User: A loop tryptophan stands out at this site on the target, a PepSY-like domain-containing protein from Bacteroidales. The binder is an antibody Fv, with its heavy chain (HC) and light chain (LC) each numbered sequentially.

Target: MKKTIMLILAGLILLNPLRAETDDDRPITIEELPSEARNFISLHFPGERVALALMEKDFPDIDYKVVFATGAMAEFDRQGLWTEISCRYSEMPAGIVPEPMEAKAAELYPDSRVTEIERGRKGYELKLDNGMELTFGTDFRLLDIDD

Starting binder: VH: DVQLQESGPSLVKPSQTLSLTCSVTGDSITSGYWSWIRKFPGNRLEYMGYVRASGSEYYNPSLKSRISITRDTSKNQYYLDLNSVTTEDTATYYCANGWPYYWGQGTLVTVSA VL: DIVLTQSPATLSVTPGNSVSLSCRASQSVIQNLHWYQQKSHESPRLLIKYAMLRESGIPSRFSGSGSGTDFTLSINSVETEDFGMYFCQQTMGGITTFGGGTKLEIK

Modelled complex:
């Protein structure tokens, strides 16, 4: 009995080391997301099944991460405003990438598509399926191109 | 340039279905978002929903399950069906493309007994 | 829903003068705020997208500024064809919503 309990506890400890390395991530239900994030998902990812939702704590910040069954991913800030959208295996929903940046990407790389967008205080970063990364300011000027 | 034109009845009786057609020229409805928006008396605008090129659709929760937006790519048209209308559905109805950057002419629909 | 409050409700101006129209969001919409003009018996026309980008074909006397929750549409040297309704719209999150409008009229 004592040996069986120790093996079970050791197994649980081994299964949990990766969680200790993931910045205090906690699985949550869809209802625990900010209403703005739920509304964003409903608008841009209608009918898509959520595979995983996480609350990420990094005091004093709280962020949310949602992974869909398609492999698409969305991250949101504390208020539920998106900060990163990744659609490597699906089409990026129209309306997420500001149109001026989408147009510039199409001008420069007409045979490629946007797979990721990140938003920060200083602007935006797009990743294309050709491996290019485009950095834009908050005024939508192209600032940098990187591979 | 995308151009959108609404067509359909201007008068609908309560409890009936309001059906409108949007005819699109200058672009194919096989790409982008294709929306319906309405403007109530008093200038309040309400986004009703969209159909995407992929066939995906989104509806304003305030319209519950009484709205349907469909498309016919062979005619380059998309449609609004709004079931069980009341006098509160009296509005000018617009079809629109984008978020929604480009609007049709609008058609006034009055719901009255 | 994100509420957009436009002010003033009505703005009277003599042609040649400049005006500013305000749109305030109930929460941050970042830069996802757009401005439309609607003249009598016409459909809305896109003026400014993403807070500051003038749409192609829109006169340079129209400009937009702001981010987050506070946004401004400026019309430098108003012309007679500028009178009508002005609406703001947010596309940041949830159902897209519109402001109640500002009527720009001749003084």
């Amino acid at each position: 009995m004592k040996k069986t309990i120790m093996l079970i506890l050791a197994g649980l400890i081994l299964l949990n080391p990766l969680r200790a390395e993931t910045d205090d991530d906690r699985p949550i239900t869809i209802e625990e997301l900010p209403s703005e994030a739920r509304n964003f998902i409903s608008l841009h990812f209608p009918g898509e099944r959520v595979a995983l939702a996480l609350m990420e704590k990094d005091f004093p910040d709280i962020d949310y991460k949602v992974v869909f069954a398609t492999g698409a991913m969305a991250e949101f800030d504390r208020q539920g405003l998106w900060t990163e959208i990744s659609c490597r295996y699906s089409e990026m929903p129209a309306g997420i990438v500001p149109e001026p940046m989408e147009a510039k990407a199409a001008e420069l790389y007409p045979d490629s598509r946007v797979t990721e967008i990140e938003r920060g205080r200083k602007g935006y970063e797009l990743k294309l399926d050709n491996g290019m990364e485009l950095t834009f300011g908050t005024d939508f000027r192209l600032l940098d191109i990187d591979d | 340039d995308v151009q959108l034109q609404e067509s359909g009845p201007s008068l609908v009786k309560p409890s009936q279905t309001l059906s409108l057609t949007c005819s699109v020229t200058g672009d194919s409805i096989t790409s982008g978002y294709w929306s319906w928006i309405r403007k109530f008396p008093g200038n309040r605008l309400e986004y009703m929903g969209y159909v995407r090129a992929s066939g995906s659709e989104y509806y304003n929760p305030s319209l519950k399950s009484r709205i349907s937006i469909t498309r016919d790519t062979s005619k380059n048209q998309y449609y609004l069906d709004l079931n069980s209308v009341t006098t509160e559905d009296t509005a000018t109805y617009y079809c629109a493309n984008g978020w929604p950057y480009y609007w049709g002419q609008g058609t006034l629909v009055t719901v009255s007994a | 829903d994100i509420v957009l409050t436009q002010s003033p409700a009505t703005l009277s101006v003599t042609p040649g003068n400049s005006v500013s129209l305000s749109c305030r969001a109930s929460q941050s919409v970042i830069q996802n705020l757009h401005w439309y003009q609607q003249k009598s018996h016409e459909s809305p026309r896109l003026l400014i997208k993403y807070a500051m980008l003038r749409e192609s074909g829109i006169p340079s006397r129209f400009s937009g500024s702001g981010s987050g929750t506070d946004f401004t549409l400026s019309i430098n040297s108003v012309e007679t064809e500028d009178f009508g309704m002005y609406f703001c719209q947010q596309t940041m999150g949830g159902i897209t919503t519109f402001g109640g409008g500002t009527k720009l009229e001749i003084k």

How should I read what follows?

Expert: Every structure and binding effect here is computed, and none is measured. Each trial makes one swap in the template, meaning the best design so far, and is compared with it.

User: Does HC Tyr50Arg favour binding or disfavour it?

Expert: It strongly disfavours predicted binding. This CDR-H2 tyrosine rests against target Leu43 and hydrogen-bonds to its backbone. With arginine, the complex cannot be placed reliably. A flexible, charged chain probably replaces the phenol ring poorly beside a leucine.

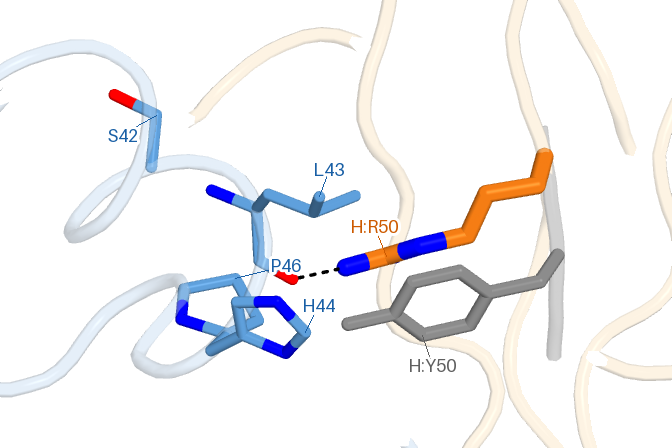
HC Tyr50Arg near target Leu43 and His44, with the old side chain gray, the new one orange and target residues blue. Each close-up shows one of several predicted models, with close polar atoms joined by dashes; the description keeps to bonds found in a majority of the models.

User: Would LC Leu53Ser outcompete the template?

Expert: No, it is predicted to lose badly. The CDR-L2 leucine covers target Pro100 and Phe140, and the serine variant has no dependable pose. Serine is likely too small and polar for that hydrophobic patch.

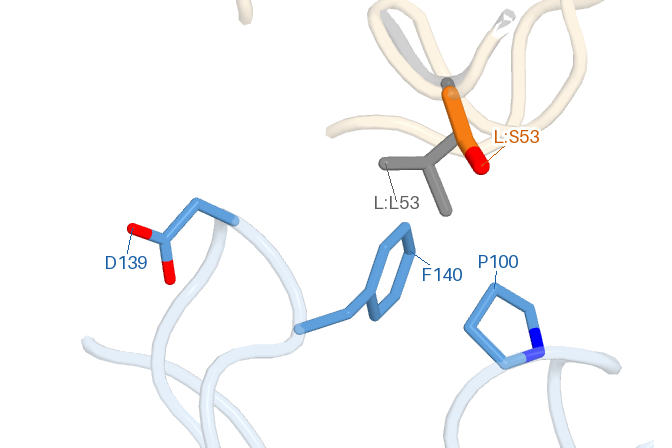
LC Leu53Ser with target Pro100, Asp139 and Phe140.

User: Following HC Tyr50Phe, how does the binder compare?

Expert: It is expected to bind far worse. No clear binding mode emerges, although only the hydroxyl is removed. That suggests the hydrogen bond to the target's Leu43 backbone matters in this template.

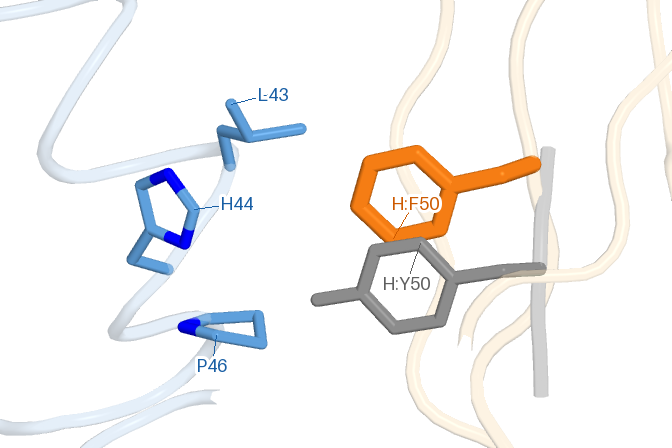
HC Tyr50Phe with target Leu43, His44 and Pro46.

User: Give me a call on HC Arg52Glu: keep, cut, or indifferent?

Expert: Cut; predicted binding worsens sharply. This CDR-H2 arginine only grazes target His44 and Ala94, yet glutamate leaves the pose uncertain. Those slight contacts explain little, but repulsion from nearby target Glu91 is plausible.

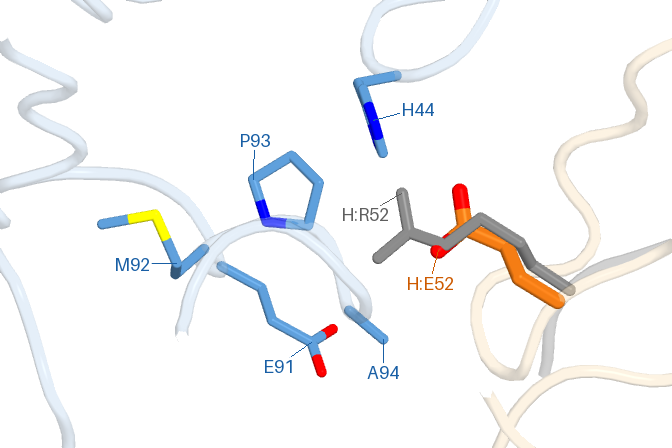
HC Arg52Glu, laid onto the earlier pose, with target His44, Glu91 and Ala94.

User: Which direction does binding move with HC Tyr58Gly?

Expert: Steeply upward in the prediction, so this becomes the template. The CDR-H2 tyrosine lies against target Ser42 and Leu43, whereas glycine just brushes Leu43. HC Arg52 gains a salt bridge with target Glu91, and HC Tyr50 trades its Leu43 hydrogen bond for contact with target Ala94. Removing the ring may let the loop settle more favourably.

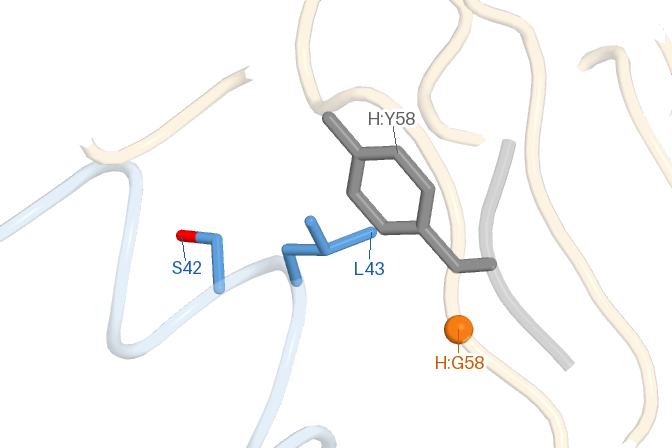
HC Tyr58Gly with target Ser42 and Leu43.

User: Does HC Tyr33Phe help binding or hurt it?

Expert: It hurts predicted binding greatly. The CDR-H1 tyrosine sits against target Ala94, while phenylalanine holds no lasting contact. HC Arg52 also loses its packing with target Glu91 and its hydrogen bond to the target's Met92 backbone. The hydroxyl may help seat this region.

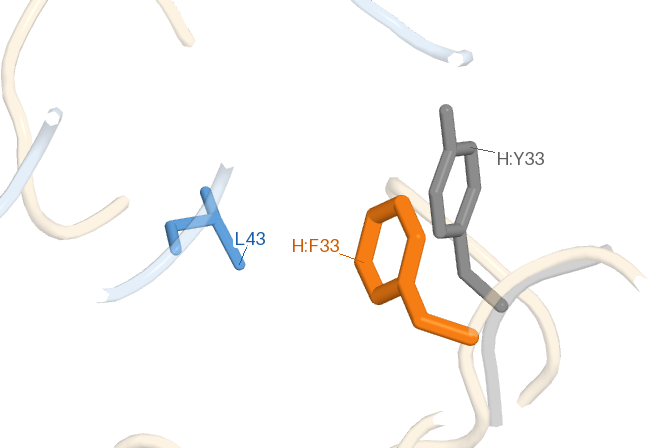
HC Tyr33Phe near target Leu43, with the old binder laid onto the new pose.

User: Would LC Tyr50Leu beat the template?

Expert: No, the prediction puts it far behind. This CDR-L2 tyrosine spans target Pro98, Pro100 and Phe140 and hydrogen-bonds to the Glu99 backbone. Leucine gives no trustworthy pose, presumably because it offers neither a flat ring nor a hydroxyl.

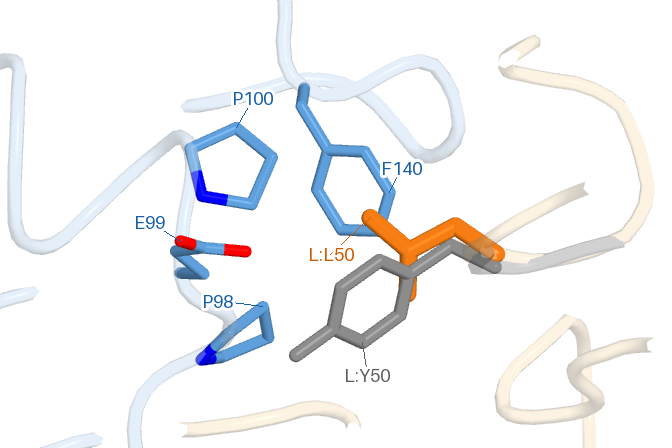
LC Tyr50Leu, laid onto the earlier pose, with target Pro98, Glu99, Pro100 and Phe140.

User: After LC Met92Tyr, how does the binder compare?

Expert: It is predicted to bind better and becomes the template. In CDR-L3, methionine touches target Leu81, Trp82 and Arg119. Tyrosine instead nestles against target Phe40 and Trp82 and hydrogen-bonds to the Trp82 backbone, while its own backbone and that of LC Gly94 bond to target His44. A ring with a polar tip seems well suited to these aromatic neighbours.

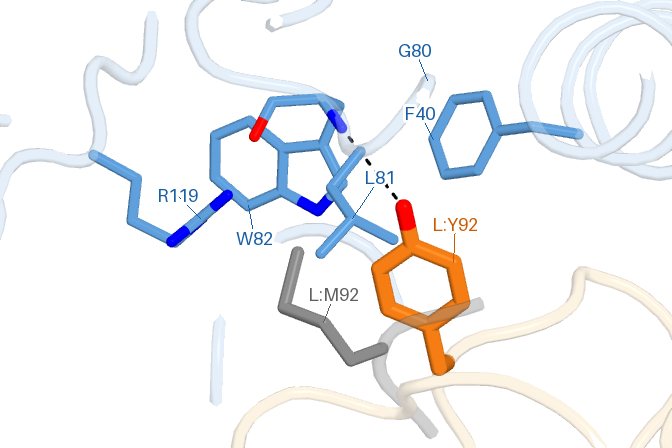
LC Met92Tyr with target Phe40, Leu81, Trp82 and Arg119.

User: Keep, cut, or indifferent on LC Ile30Leu?

Expert: Indifferent; predicted binding is flat, so isoleucine stays. At this CDR-L1 position, isoleucine leans on target Arg119, and leucine reaches Leu81 and Trp82 as well. However, LC Gln31 loses its hydrogen bond to target Tyr124 and its contact with Phe140, which may cancel the gain.

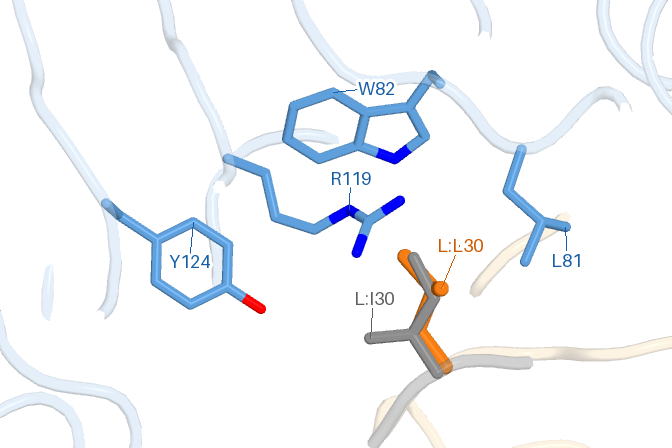
LC Ile30Leu with target Leu81, Trp82, Arg119 and Tyr124.

User: Which way does binding go with LC Gln27Asp?

Expert: Downward, by prediction. The CDR-L1 glutamine lies along target Glu36, and aspartate puts a negative charge beside that acid, probably repelling it. LC Tyr92 also loses its hydrogen bond to target Trp82.

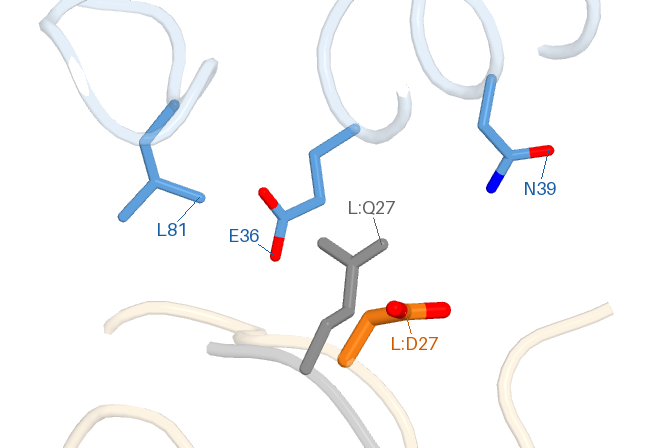
LC Gln27Asp with target Glu36, Asn39 and Leu81.

User: Does LC Ile30Ser favour binding or disfavour it?

Expert: It disfavours modelled binding. Serine replaces packing against target Arg119 with a hydrogen bond to it, and LC Gln31 slips off target Phe140. Since leucine is tolerated, hydrophobic bulk appears worth more here than that bond.

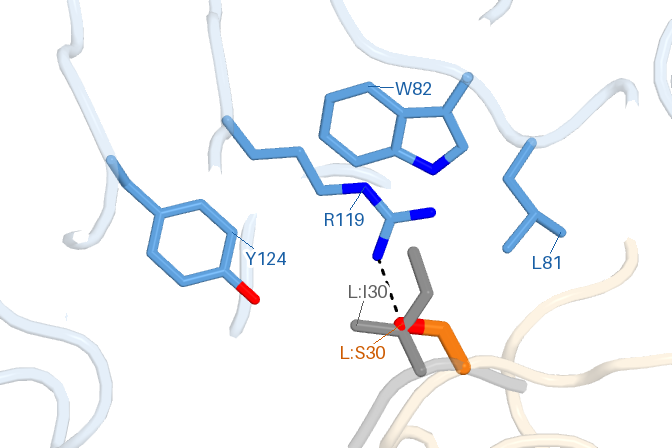
LC Ile30Ser with target Leu81, Trp82, Arg119 and Tyr124.

User: Would HC Tyr33Ser outcompete the template?

Expert: No, it is expected to lose by a wide margin. Serine scarcely reaches target Ala94, where tyrosine rests, and HC Ser56 loses its hydrogen bond to target Glu91. Taken with the phenylalanine result, this suggests that the position needs ring and hydroxyl together.

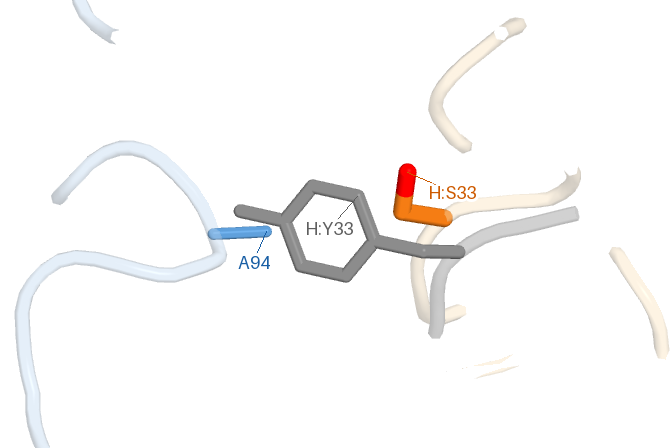
HC Tyr33Ser near target Ala94, with the old binder laid onto the new pose.

User: Following LC Tyr92Lys, how does the binder compare?

Expert: Its predicted binding is far worse, with no settled pose. Lysine gives up the ring that meets target Phe40 and Trp82, and its charge is probably unwelcome among those hydrophobic side chains.

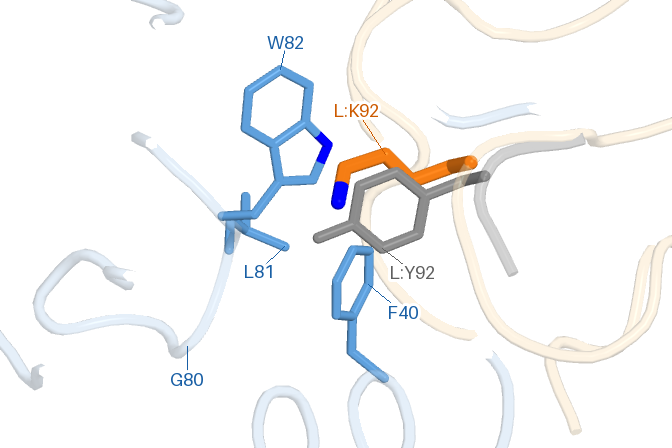
LC Tyr92Lys, laid onto the earlier pose, with target Phe40, Leu81 and Trp82.

User: What is the call on LC Tyr50Met?

Expert: Cut; predicted binding worsens. Methionine still covers target Pro98, Pro100 and Phe140, but loses both the packing and the backbone hydrogen bond at Glu99. Like the leucine result, this implies that hydrophobicity alone cannot replace tyrosine.

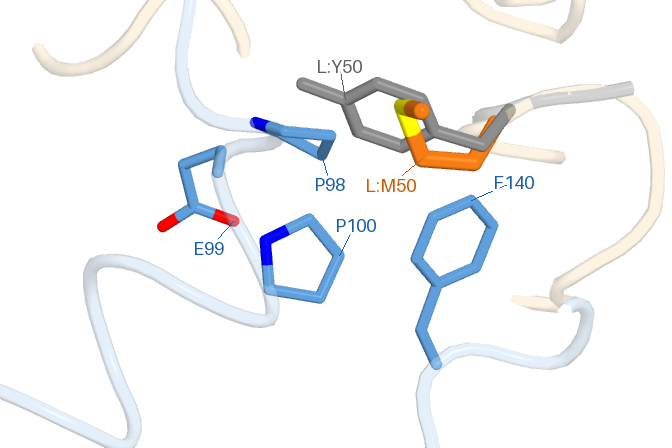
LC Tyr50Met with target Pro98, Glu99, Pro100 and Phe140.

User: Which direction does binding move with LC Tyr92Arg?

Expert: Far downward in the model. Arginine can stack on aromatic rings, yet no reliable arrangement replaces tyrosine's fit against target Phe40 and Trp82. As with lysine, positive charge seems unsuitable, perhaps partly because target Arg119 is close.

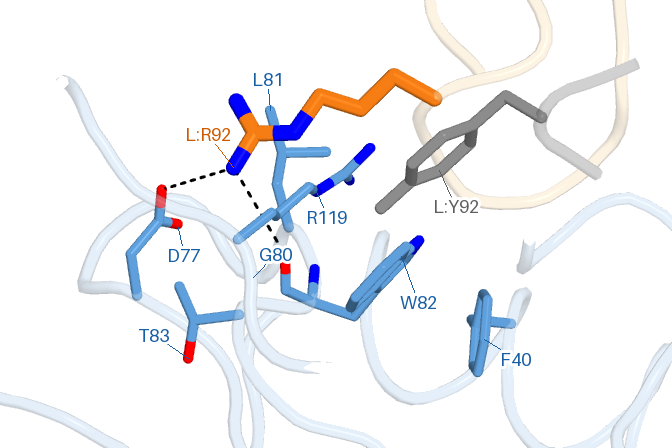
LC Tyr92Arg with target Phe40, Trp82 and Arg119.

User: Does LC Gln27Pro work for binding or against it?

Expert: Against it, by prediction. Proline only skims target Glu36 and Asn39, losing glutamine's closer fit to Glu36. LC Tyr92's bond to target Trp82 and LC Ile95's contact with target Leu43 also disappear. Proline is uncharged, so repulsion cannot be the only way to weaken this spot.

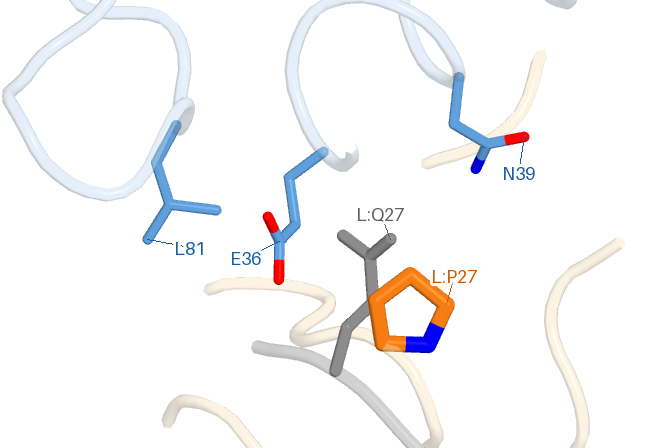
LC Gln27Pro with target Glu36, Asn39 and Leu81.

User: Would LC Gln27Leu win out over the template?

Expert: No, it is predicted to lose. Leucine hardly meets target Glu36, and LC Tyr50 loses its packing against target Glu99. All the replacements tried here suggest that a long, neutral, polar side chain fits best beside Glu36.

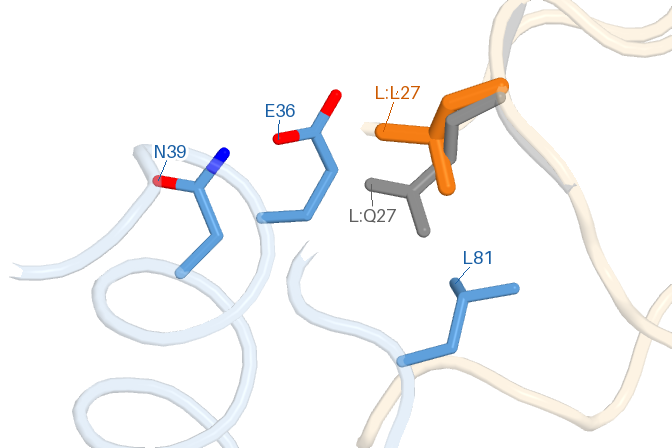
LC Gln27Leu with target Glu36, Asn39 and Leu81.

User: Which design comes out best overall?

Expert: The one carrying HC Tyr58Gly and LC Met92Tyr. It is predicted to bind far better than the start, with a confidently modelled interface.

Final binder: VH: DVQLQESGPSLVKPSQTLSLTCSVTGDSITSGYWSWIRKFPGNRLEYMGYVRASGSEGYNPSLKSRISITRDTSKNQYYLDLNSVTTEDTATYYCANGWPYYWGQGTLVTVSA VL: DIVLTQSPATLSVTPGNSVSLSCRASQSVIQNLHWYQQKSHESPRLLIKYAMLRESGIPSRFSGSGSGTDFTLSINSVETEDFGMYFCQQTYGGITTFGGGTKLEIK

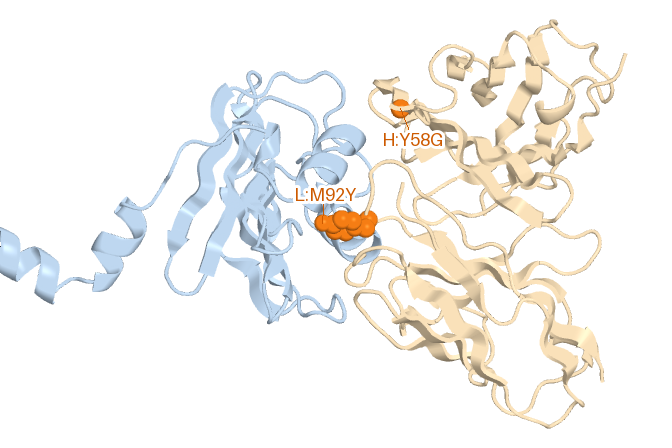
The whole final complex, with the target pale blue, the binder pale orange and side chains that differ from the start as orange spheres.

User: What does this target want from a binder?

Expert: The predictions favour tyrosines that combine packing with hydrogen bonding: LC Tyr92 against target Phe40 and Trp82, and LC Tyr50 across target Pro98, Glu99, Pro100 and Phe140. They also favour tyrosine at HC positions 33 and 50, by target Ala94, although HC position 50 is varied only in the starting design.

Hydrophobic side chains suit LC position 53, by target Phe140, and LC position 30, by target Arg119, where isoleucine and leucine do about equally well. Target Glu91 is served by HC Arg52 and target Glu36 by LC Gln27, while glycine is preferred to tyrosine at HC position 58.

The predictions disfavour acids facing those glutamates, positive charge at LC position 92 or HC position 50, serine at the hydrophobic positions, and proline or leucine at LC position 27. Even removing just the hydroxyl from HC Tyr33 or HC Tyr50 is predicted to be costly.